# A two-helix minibinder against a DsbA family protein

The target is a DsbA family protein from Streptantibioticus silvisoli, a member of a family known for forming disulfide bonds in other proteins.

Target sequence: MNDAPRNDAASPAVLEFWCELQCTDCRASLEDLRALRARYGDALDIRLRHFPLAKHAQAYPAAEAAEEAFTQGAGWPFTEAVLSRAEELASGGQRLLVKIAEEVGLDAEELDTALVDGRHMLTVDADEAEGRAIGVTGTPTYVIDGVRLDGGQNMEGLRERIEEIADRLLGRA

Its site is a mostly helical surface bordered by loops, and the binder, 65 residues long, lays two helices across it.

Starting binder: SEEAERLRRRSRALLAALSEVEDEVSRIALESGDDDEVDQAPADYEEYRYAVHAEVREILERLAQ

Structure prediction before any mutation:
Amino acid sequence: MNDAPRNDAASPAVLEFWCELQCTDCRASLEDLRALRARYGDALDIRLRHFPLAKHAQAYPAAEAAEEAFTQGAGWPFTEAVLSRAEELASGGQRLLVKIAEEVGLDAEELDTALVDGRHMLTVDADEAEGRAIGVTGTPTYVIDGVRLDGGQNMEGLRERIEEIADRLLGRA
Amino acid sequence: SEEAERLRRRSRALLAALSEVEDEVSRIALESGDDDEVDQAPADYEEYRYAVHAEVREILERLAQ
Repeated sequence: MNDAPRNDAASPAVLEFWCELQCTDCRASLEDLRALRARYGDALDIRLRHFPLAKHAQAYPAAEAAEEAFTQGAGWPFTEAVLSRAEELASGGQRLLVKIAEEVGLDAEELDTALVDGRHMLTVDADEAEGRAIGVTGTPTYVIDGVRLDGGQNMEGLRERIEEIADRLLGRA
Repeated sequence: SEEAERLRRRSRALLAALSEVEDEVSRIALESGDDDEVDQAPADYEEYRYAVHAEVREILERLAQ
């Protein structure tokens, strides 16, 4: 009996970035994310996971806006632009989110509508629930190869730890 | 249907009202003057947000049937 050939196509290593867009520690992580992209390219798939902290009133609408930006095909450019201005989000609110959408070339009217019609709410809630289920309690939190790396108290050395795991997964150790 | 349109209008009204509260709470919290407390919403806001989200989620699930 012949076995069908297995699909042996290489799969990228997956890094989950559990993030809240008003979080200044998540903003600080942008340098590490850029370095990881430069080092690994397509071999490391960096995925945004939403964990909007209830104490930050603009965090949830910012997560919804990021999901709309991903729907429109510019999720990371939008997310990084919002994070780069995380301190401004408290005063700028949804107007800033729409302005950033315009600046990165998105359909800002559609994004504005997405903030009030609930279209992404179930996705954001599912991320938040999964984050709680795997022990995420704050942001940023990274997950790679089932290893949760908490960024709050140990931001120093976090990228090096991610690189160690990614190198092992990719056979580069 | 007329019921589905009523549910859509209610969910949008709830979310629009929440959006206005989010902006006001953020503005007030920003004036606290502490980096760790910039835009920290009070517990009453958190309860309100959860209640709105619960109702909207129920509406969206009913509309999907």

Helix 1 of the binder runs from the target's Val116 and Asp117 past Ala57 and Gln58 to Ala90. Helix 2 stretches from the target's Lys55 loop over Tyr60 to Met121, Leu122 and Asp125. All structures and outcomes here come from computational prediction, and real binding may differ. Each mutant is made from, and compared with, the best design so far, called the parent sequence.

## The middle of the interface

E22V replaces the binder's Glu22, which rests against the target's Ala57 and Pro61 and forms a backbone hydrogen bond with Gln58. The predicted effect is a much looser hold on the target. No reliable bound arrangement emerges, and the edit is dropped. A short, branched valine probably cannot match the reach and polarity of glutamate.

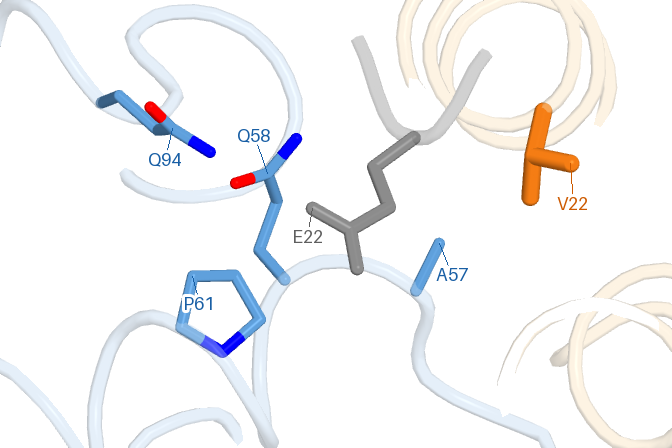
E22V laid onto the parent's pose near Ala57, Gln58 and Pro61, with the old side chain gray, the new one orange and target residues blue. Here and below, any dashes link polar atoms that lie close in one sampled model; the text follows the consensus of the predictions, so the two can differ.

H53M alters a helix 2 histidine that lies against the target's Tyr60 and Met121. Placed in the parent sequence, it shifts predicted binding very unfavorably. The binder's position becomes uncertain, so His53 stays. Methionine offers nonpolar surface, but may be a poor substitute for a compact ring that can also form hydrogen bonds.

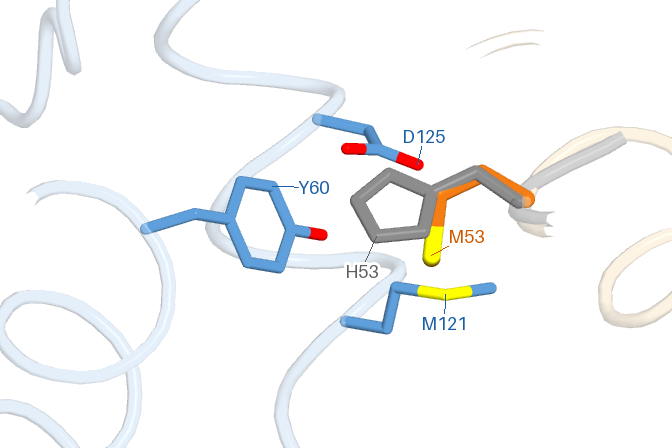
H53M laid onto the parent's pose, with the target's Tyr60, Met121 and Asp125.

## The rim of the site

D39S shortens the binder's Asp39, which leans on the target's His56. The edit is expected to be roughly binding-neutral. Serine only grazes the target's Gln22, Lys55, His56 and Ala90, suggesting that the original contact contributes little. The parent is retained.

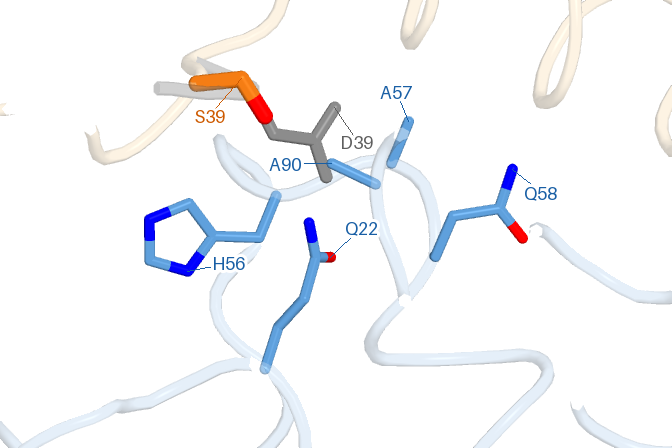
D39S with the target's Gln22, His56, Ala57, Gln58 and Ala90.

L15V and S26P arrive together. The binder's Leu15 touches the target's Val116 and Asp117, while Ser26 hydrogen-bonds to Gln58 and meets Ala90. With these edits, the binder is predicted to bind less tightly. Val15 reaches Val116, Gly118 and Met121, and some contacts appear elsewhere, but Pro26 loses the hydrogen bond and the binder's Leu30 leaves Ala90. Proline within a helix is a plausible culprit, though the edits are not separated. Neither is kept.

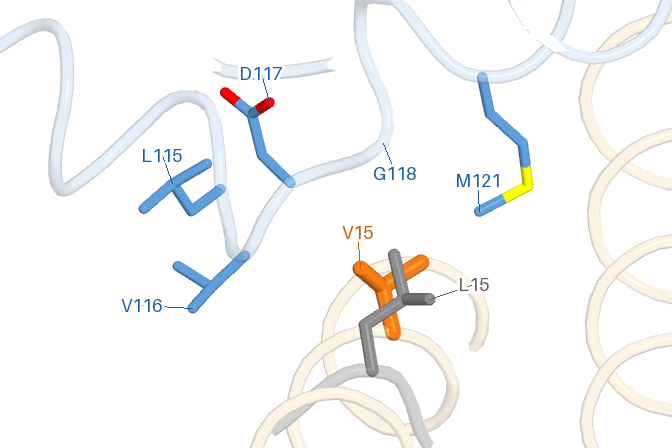
L15V beside the target's Val116, Asp117, Gly118 and Met121.

S11R and A13E change two helix 1 residues with no steady target contact. The predicted effect is a tighter hold, and both enter the parent sequence. Arg11 lies against the target's Asp117, forming a salt bridge and a hydrogen bond to its backbone, while Glu13 stays clear of the target.

Elsewhere, the binder's Arg12 gains a salt bridge to Asp117, Arg49 gains one to Glu128, and His53 hydrogen-bonds to Asp125. The binder gives up hydrogen bonds to Gln94 and Lys55, and the contact of Leu15 with Val116. Better pairing with the target's acids is a likely explanation, but neither edit can take sole credit.

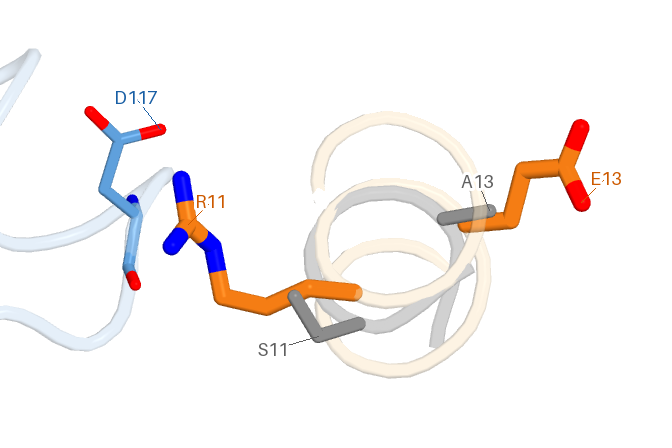
S11R and A13E, shown with the target's Asp117.

## Around the target's acidic residues

R11F and L15Y put aromatic rings in place of two binder residues that touch the target's Asp117, the arginine through a salt bridge. In the parent sequence, they shift computed binding sharply for the worse. No dependable complex is modelled, and both are discarded. Lost charge pairing, crowding by the rings, or both could be responsible.

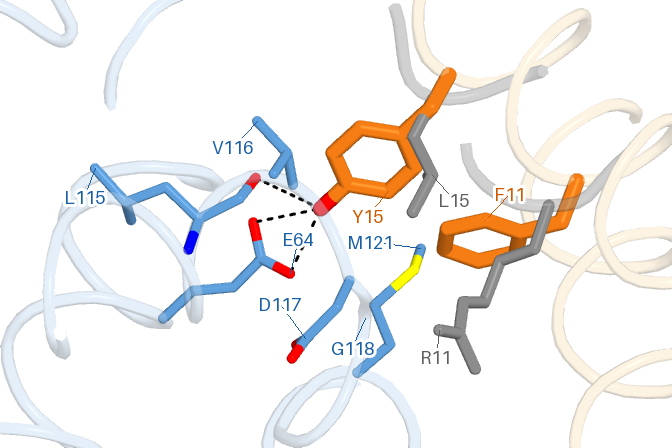
R11F and L15Y near the target's Glu64, Val116, Asp117 and Met121.

R49L removes the helix 2 arginine that pairs with the target's Glu128. It is a predicted loss for binding and is not adopted. Leucine makes no lasting target contact, and the binder sits in a different orientation. The salt bridge may therefore help set the position of helix 2.

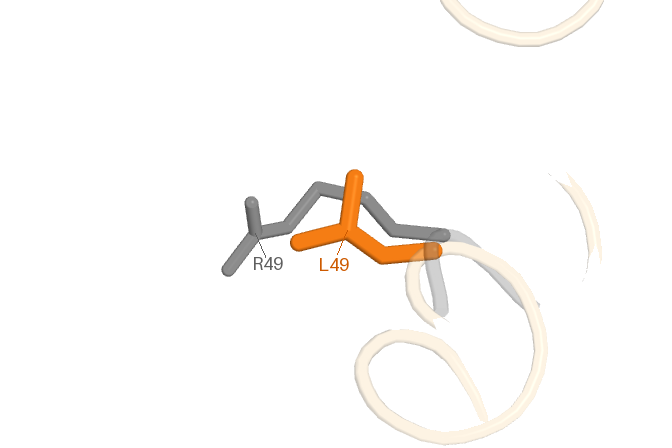
R49L with the old binder laid onto the new pose, and no target residue near enough to draw.

R12M and E22K both alter charge. The binder's Arg12 touches the target's Val116 and pairs with Asp117, while Glu22 lies on Ala57 and Pro61. With this pair, the binder is expected to bind far less tightly. It finds no convincing placement, and the parent stands. Methionine cannot form the salt bridge, and lysine reverses the charge at a position already sensitive to valine, so either could contribute.

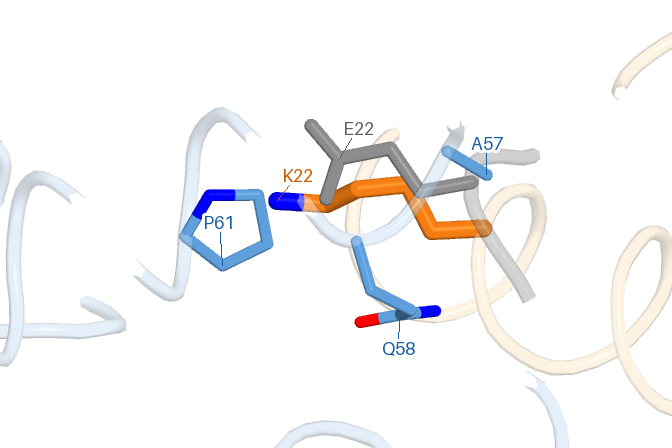
E22K beside the target's Ala57, Gln58 and Pro61.

E46V and R57V replace the binder's Glu46, which touches the target's Ala54, and Arg57, which lies on Leu122 and pairs with Asp125. The modelled hold is looser, so neither is kept. The valines still touch Ala54 and Leu122, but the salt bridge disappears, along with the His53 hydrogen bond to Asp125 and the salt bridges from Arg11 and Arg12 to Asp117. Nonpolar contact seems insufficient to replace these polar links.

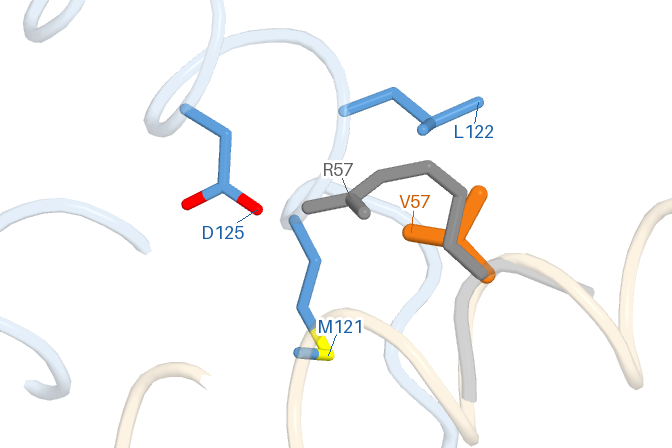
R57V with the target's Met121, Leu122 and Asp125.

R12E and D23T change the binder's Arg12, paired with the target's Asp117, and Asp23, hydrogen-bonded to Gln58. Placed in the parent sequence, they shift predicted binding unfavorably and are set aside. Glu12 merely brushes Val116, Thr23 scarcely reaches Gln58, and Arg11 loses its salt bridge too. The binder regains contacts with Val116 and Lys55 through Leu15 and Ala41, but these apparently cannot offset the lost polar bonds and an acid placed near Asp117.

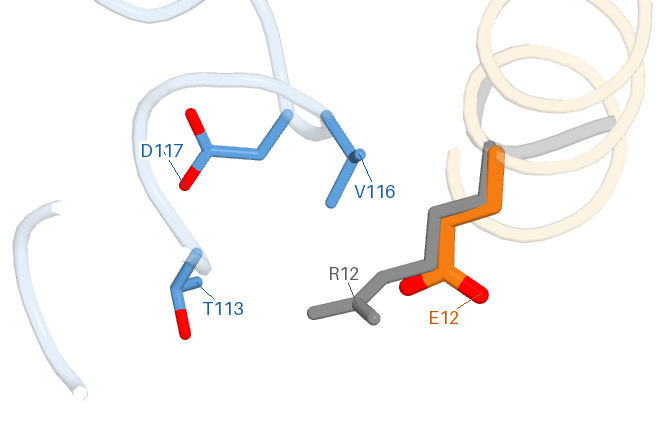
R12E near the target's Thr113, Val116 and Asp117.

## Packing near Ala57 and Met121

V25F enlarges a binder valine that sits on the target's Ala57. The edit is a computed loss for binding, and valine stays. Phenylalanine touches both Lys55 and Ala57, but the binder's Glu22 and Tyr45 lose contact with Ala57. The ring probably displaces its neighbors from a closely shared surface.

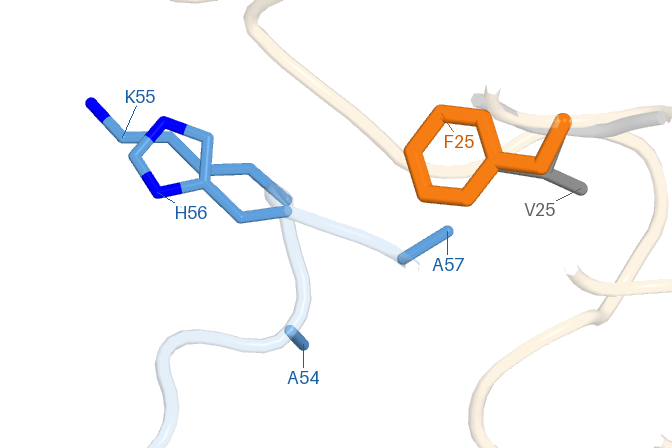
V25F against the target's Ala54, Lys55, His56 and Ala57.

L15I reshapes the binder's Leu15, which now touches the target's Asp117. With it, the binder is predicted to bind about as tightly as before. Isoleucine reaches Val116 and Met121 as well as Asp117, so a wider set of contacts need not mean a better design. Leucine is retained.

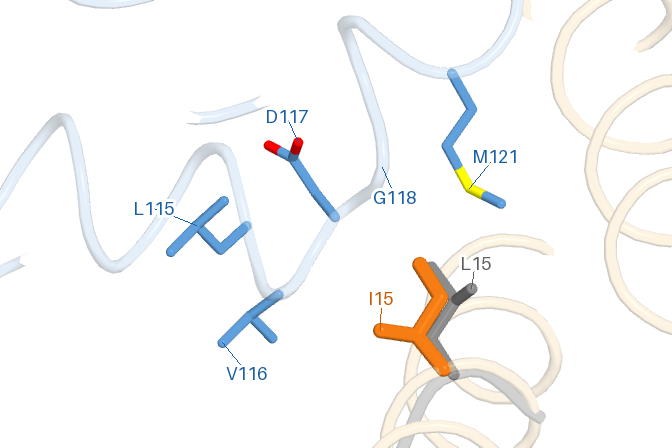
L15I with the target's Val116, Asp117, Gly118 and Met121.

D39Q and H53F replace the binder's Asp39, now only skimming the target's Lys55, and His53, which lies on Tyr60 and Met121 and hydrogen-bonds to Asp125. The expected hold is much looser. The modelling yields no trustworthy complex, and both edits are dropped. Position 53 is the likelier cause, since it is far more engaged with the target.

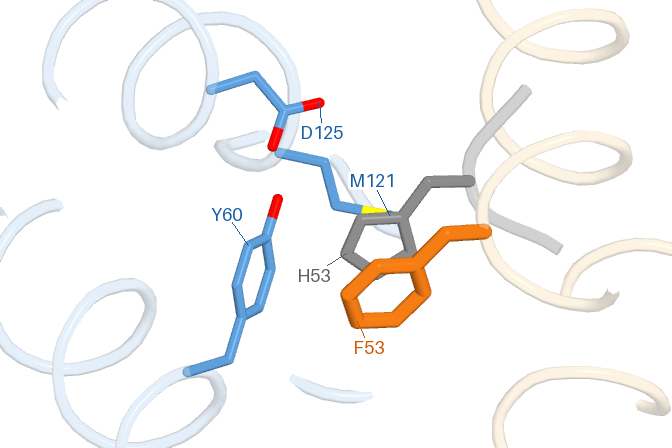
H53F, from the double mutant, with the target's Tyr60, Met121 and Asp125.

H53F alone tests the same histidine, with its contacts to the target's Tyr60, Met121 and Asp125. In the parent sequence, it shifts predicted binding very unfavorably. Again no clear binding mode results, so this edit suffices to account for the preceding outcome. Phenylalanine keeps a ring but, like methionine, lacks histidine's polar nitrogens. The position seems to need that polarity, histidine's particular shape, or both, and His53 remains.

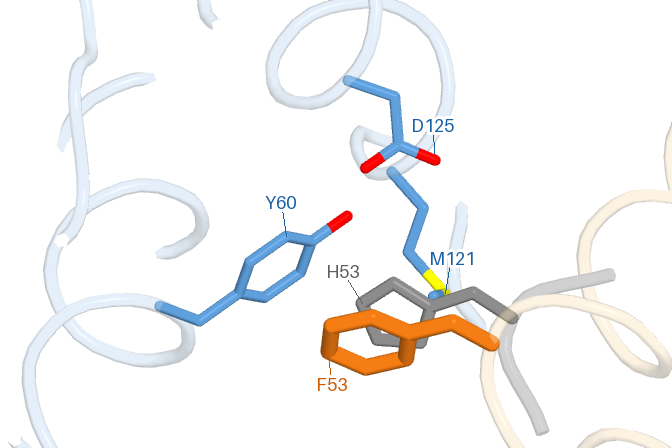
H53F as a single edit, beside the target's Tyr60, Met121 and Asp125.

## The surface from Val116 to Leu122

R12H and L15N replace two binder residues at the target's Asp117, where Arg12 forms a salt bridge and Leu15 supplies nonpolar contact. Together they are a large predicted loss for binding. The binder cannot be placed with confidence, and the parent stands. Histidine is shorter than arginine and mostly uncharged, while asparagine is polar, so both contacts may suffer.

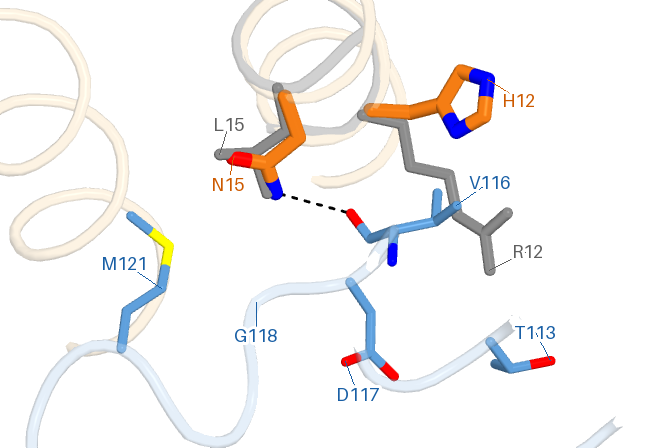
R12H and L15N near the target's Thr113, Val116, Asp117 and Met121.

L60F enlarges the binder's Leu60, which at this stage touches the target's Leu122. With it, the binder is modelled to bind more tightly, and the edit joins the parent sequence. Phe60 spans the target's Gly118, Met121 and Leu122. The binder's Pro42 now meets Lys55 and Arg49 meets Tyr60, although Arg11 loses its salt bridge to Asp117. The ring probably covers this nonpolar patch more fully, with glycine leaving room for it.

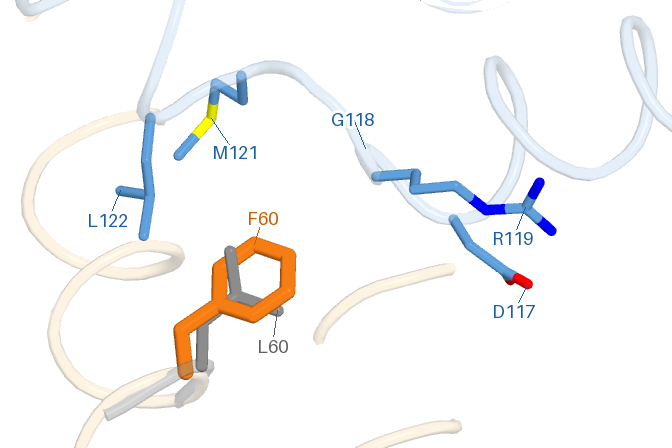
L60F with the target's Gly118, Arg119, Met121 and Leu122.

L15Y and Y45M change the binder's Leu15, against the target's Asp117, and Tyr45, against Ala57. The predicted effect is a much looser hold. No credible docked structure appears, and neither edit is kept. Both mutants carrying Tyr15 fare very poorly, which suggests crowding, but each has a second edit that could be responsible.

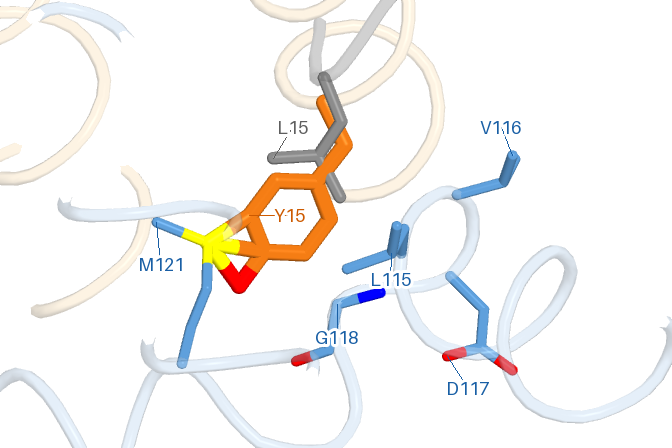
L15Y beside the target's Val116, Asp117, Gly118 and Met121.

## The surface from Ala54 to Pro61

E22D and V25L alter two binder residues on the target's Ala57, of which Glu22 also touches Pro61 and makes a backbone hydrogen bond with Gln58. Placed in the parent sequence, they shift expected binding strongly for the worse and are discarded. Asp22 retains only Ala57, and Leu25 hardly touches it. The binder's Tyr45 leaves Ala57, Pro42 leaves Lys55, and Arg12 loses its salt bridge. The charge at position 22 is preserved, so side-chain length and fit probably matter here, at either or both positions.

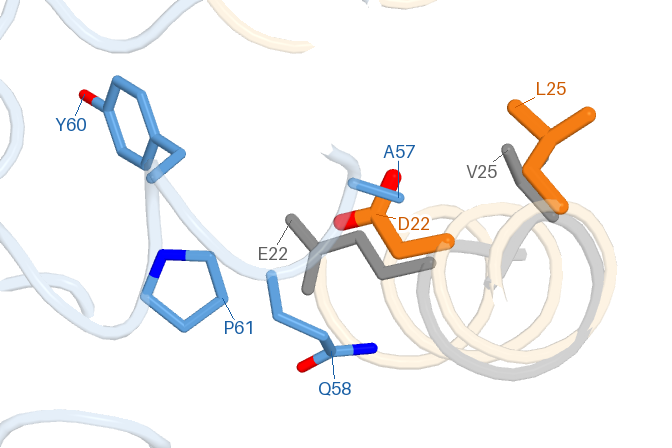
E22D and V25L with the target's Ala57, Gln58, Tyr60 and Pro61.

P42A replaces a helix 2 proline that rests on the target's Lys55. It is a large predicted gain for binding and is carried forward. Alanine makes only glancing contact with Ala54 and Lys55, so its own contacts do not explain the result. Restoring a backbone NH and removing proline's constraint may let the helix settle better.

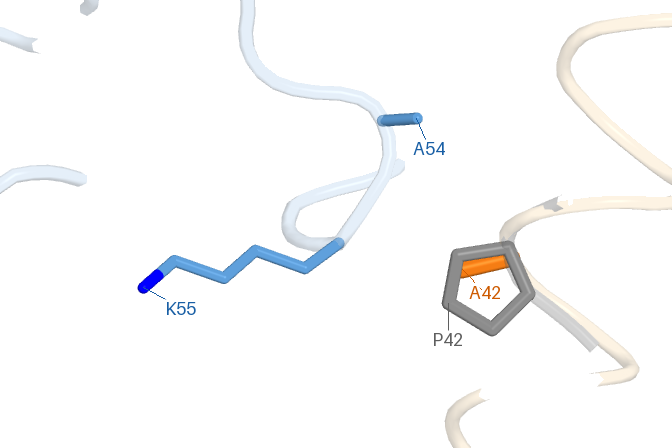
P42A beside the target's Ala54 and Lys55.

## What the target asks of a binder

The best design carries S11R, A13E, P42A and L60F. It is predicted to bind far better than the starting binder, with a confidently modelled interface.

Final binder: SEEAERLRRRRRELLAALSEVEDEVSRIALESGDDDEVDQAAADYEEYRYAVHAEVREIFERLAQ

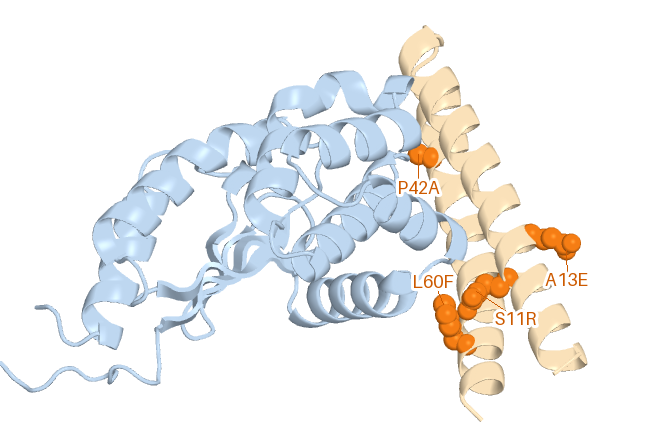
The final complex, with the target pale blue, the binder pale orange and side chains that differ from the start as orange spheres.

The predictions favor arginines facing the target's acids. The binder's Arg12 pairs with Asp117, Arg49 with Glu128 and Arg57 with Asp125, while Arg11 hydrogen-bonds to the backbone of Asp117. In the final model, the binder's Glu46 also pairs with the target's Arg132, despite lying close to the like-charged Glu128, and Tyr50 hydrogen-bonds to both.

In the middle, the predictions favor histidine at binder position 53, against the target's Tyr60, Met121 and Asp125, and glutamate at 22. A small valine at 25 shares the target's Ala57 with Glu22 and Tyr45, and the binder's Asp23 and Ser26 supply hydrogen bonds to Gln58. Toward the edges, the favored choices are leucine or isoleucine at 15, phenylalanine at 60 over the target's Met121 and Leu122, and alanine rather than proline at 42.

The same predictions argue against stripping charge from the arginines, replacing His53 with a nonpolar residue, shortening Glu22 or adding bulk at 25. Tyrosine at 15 and proline at 26 are also doubtful, though both are seen only alongside other edits.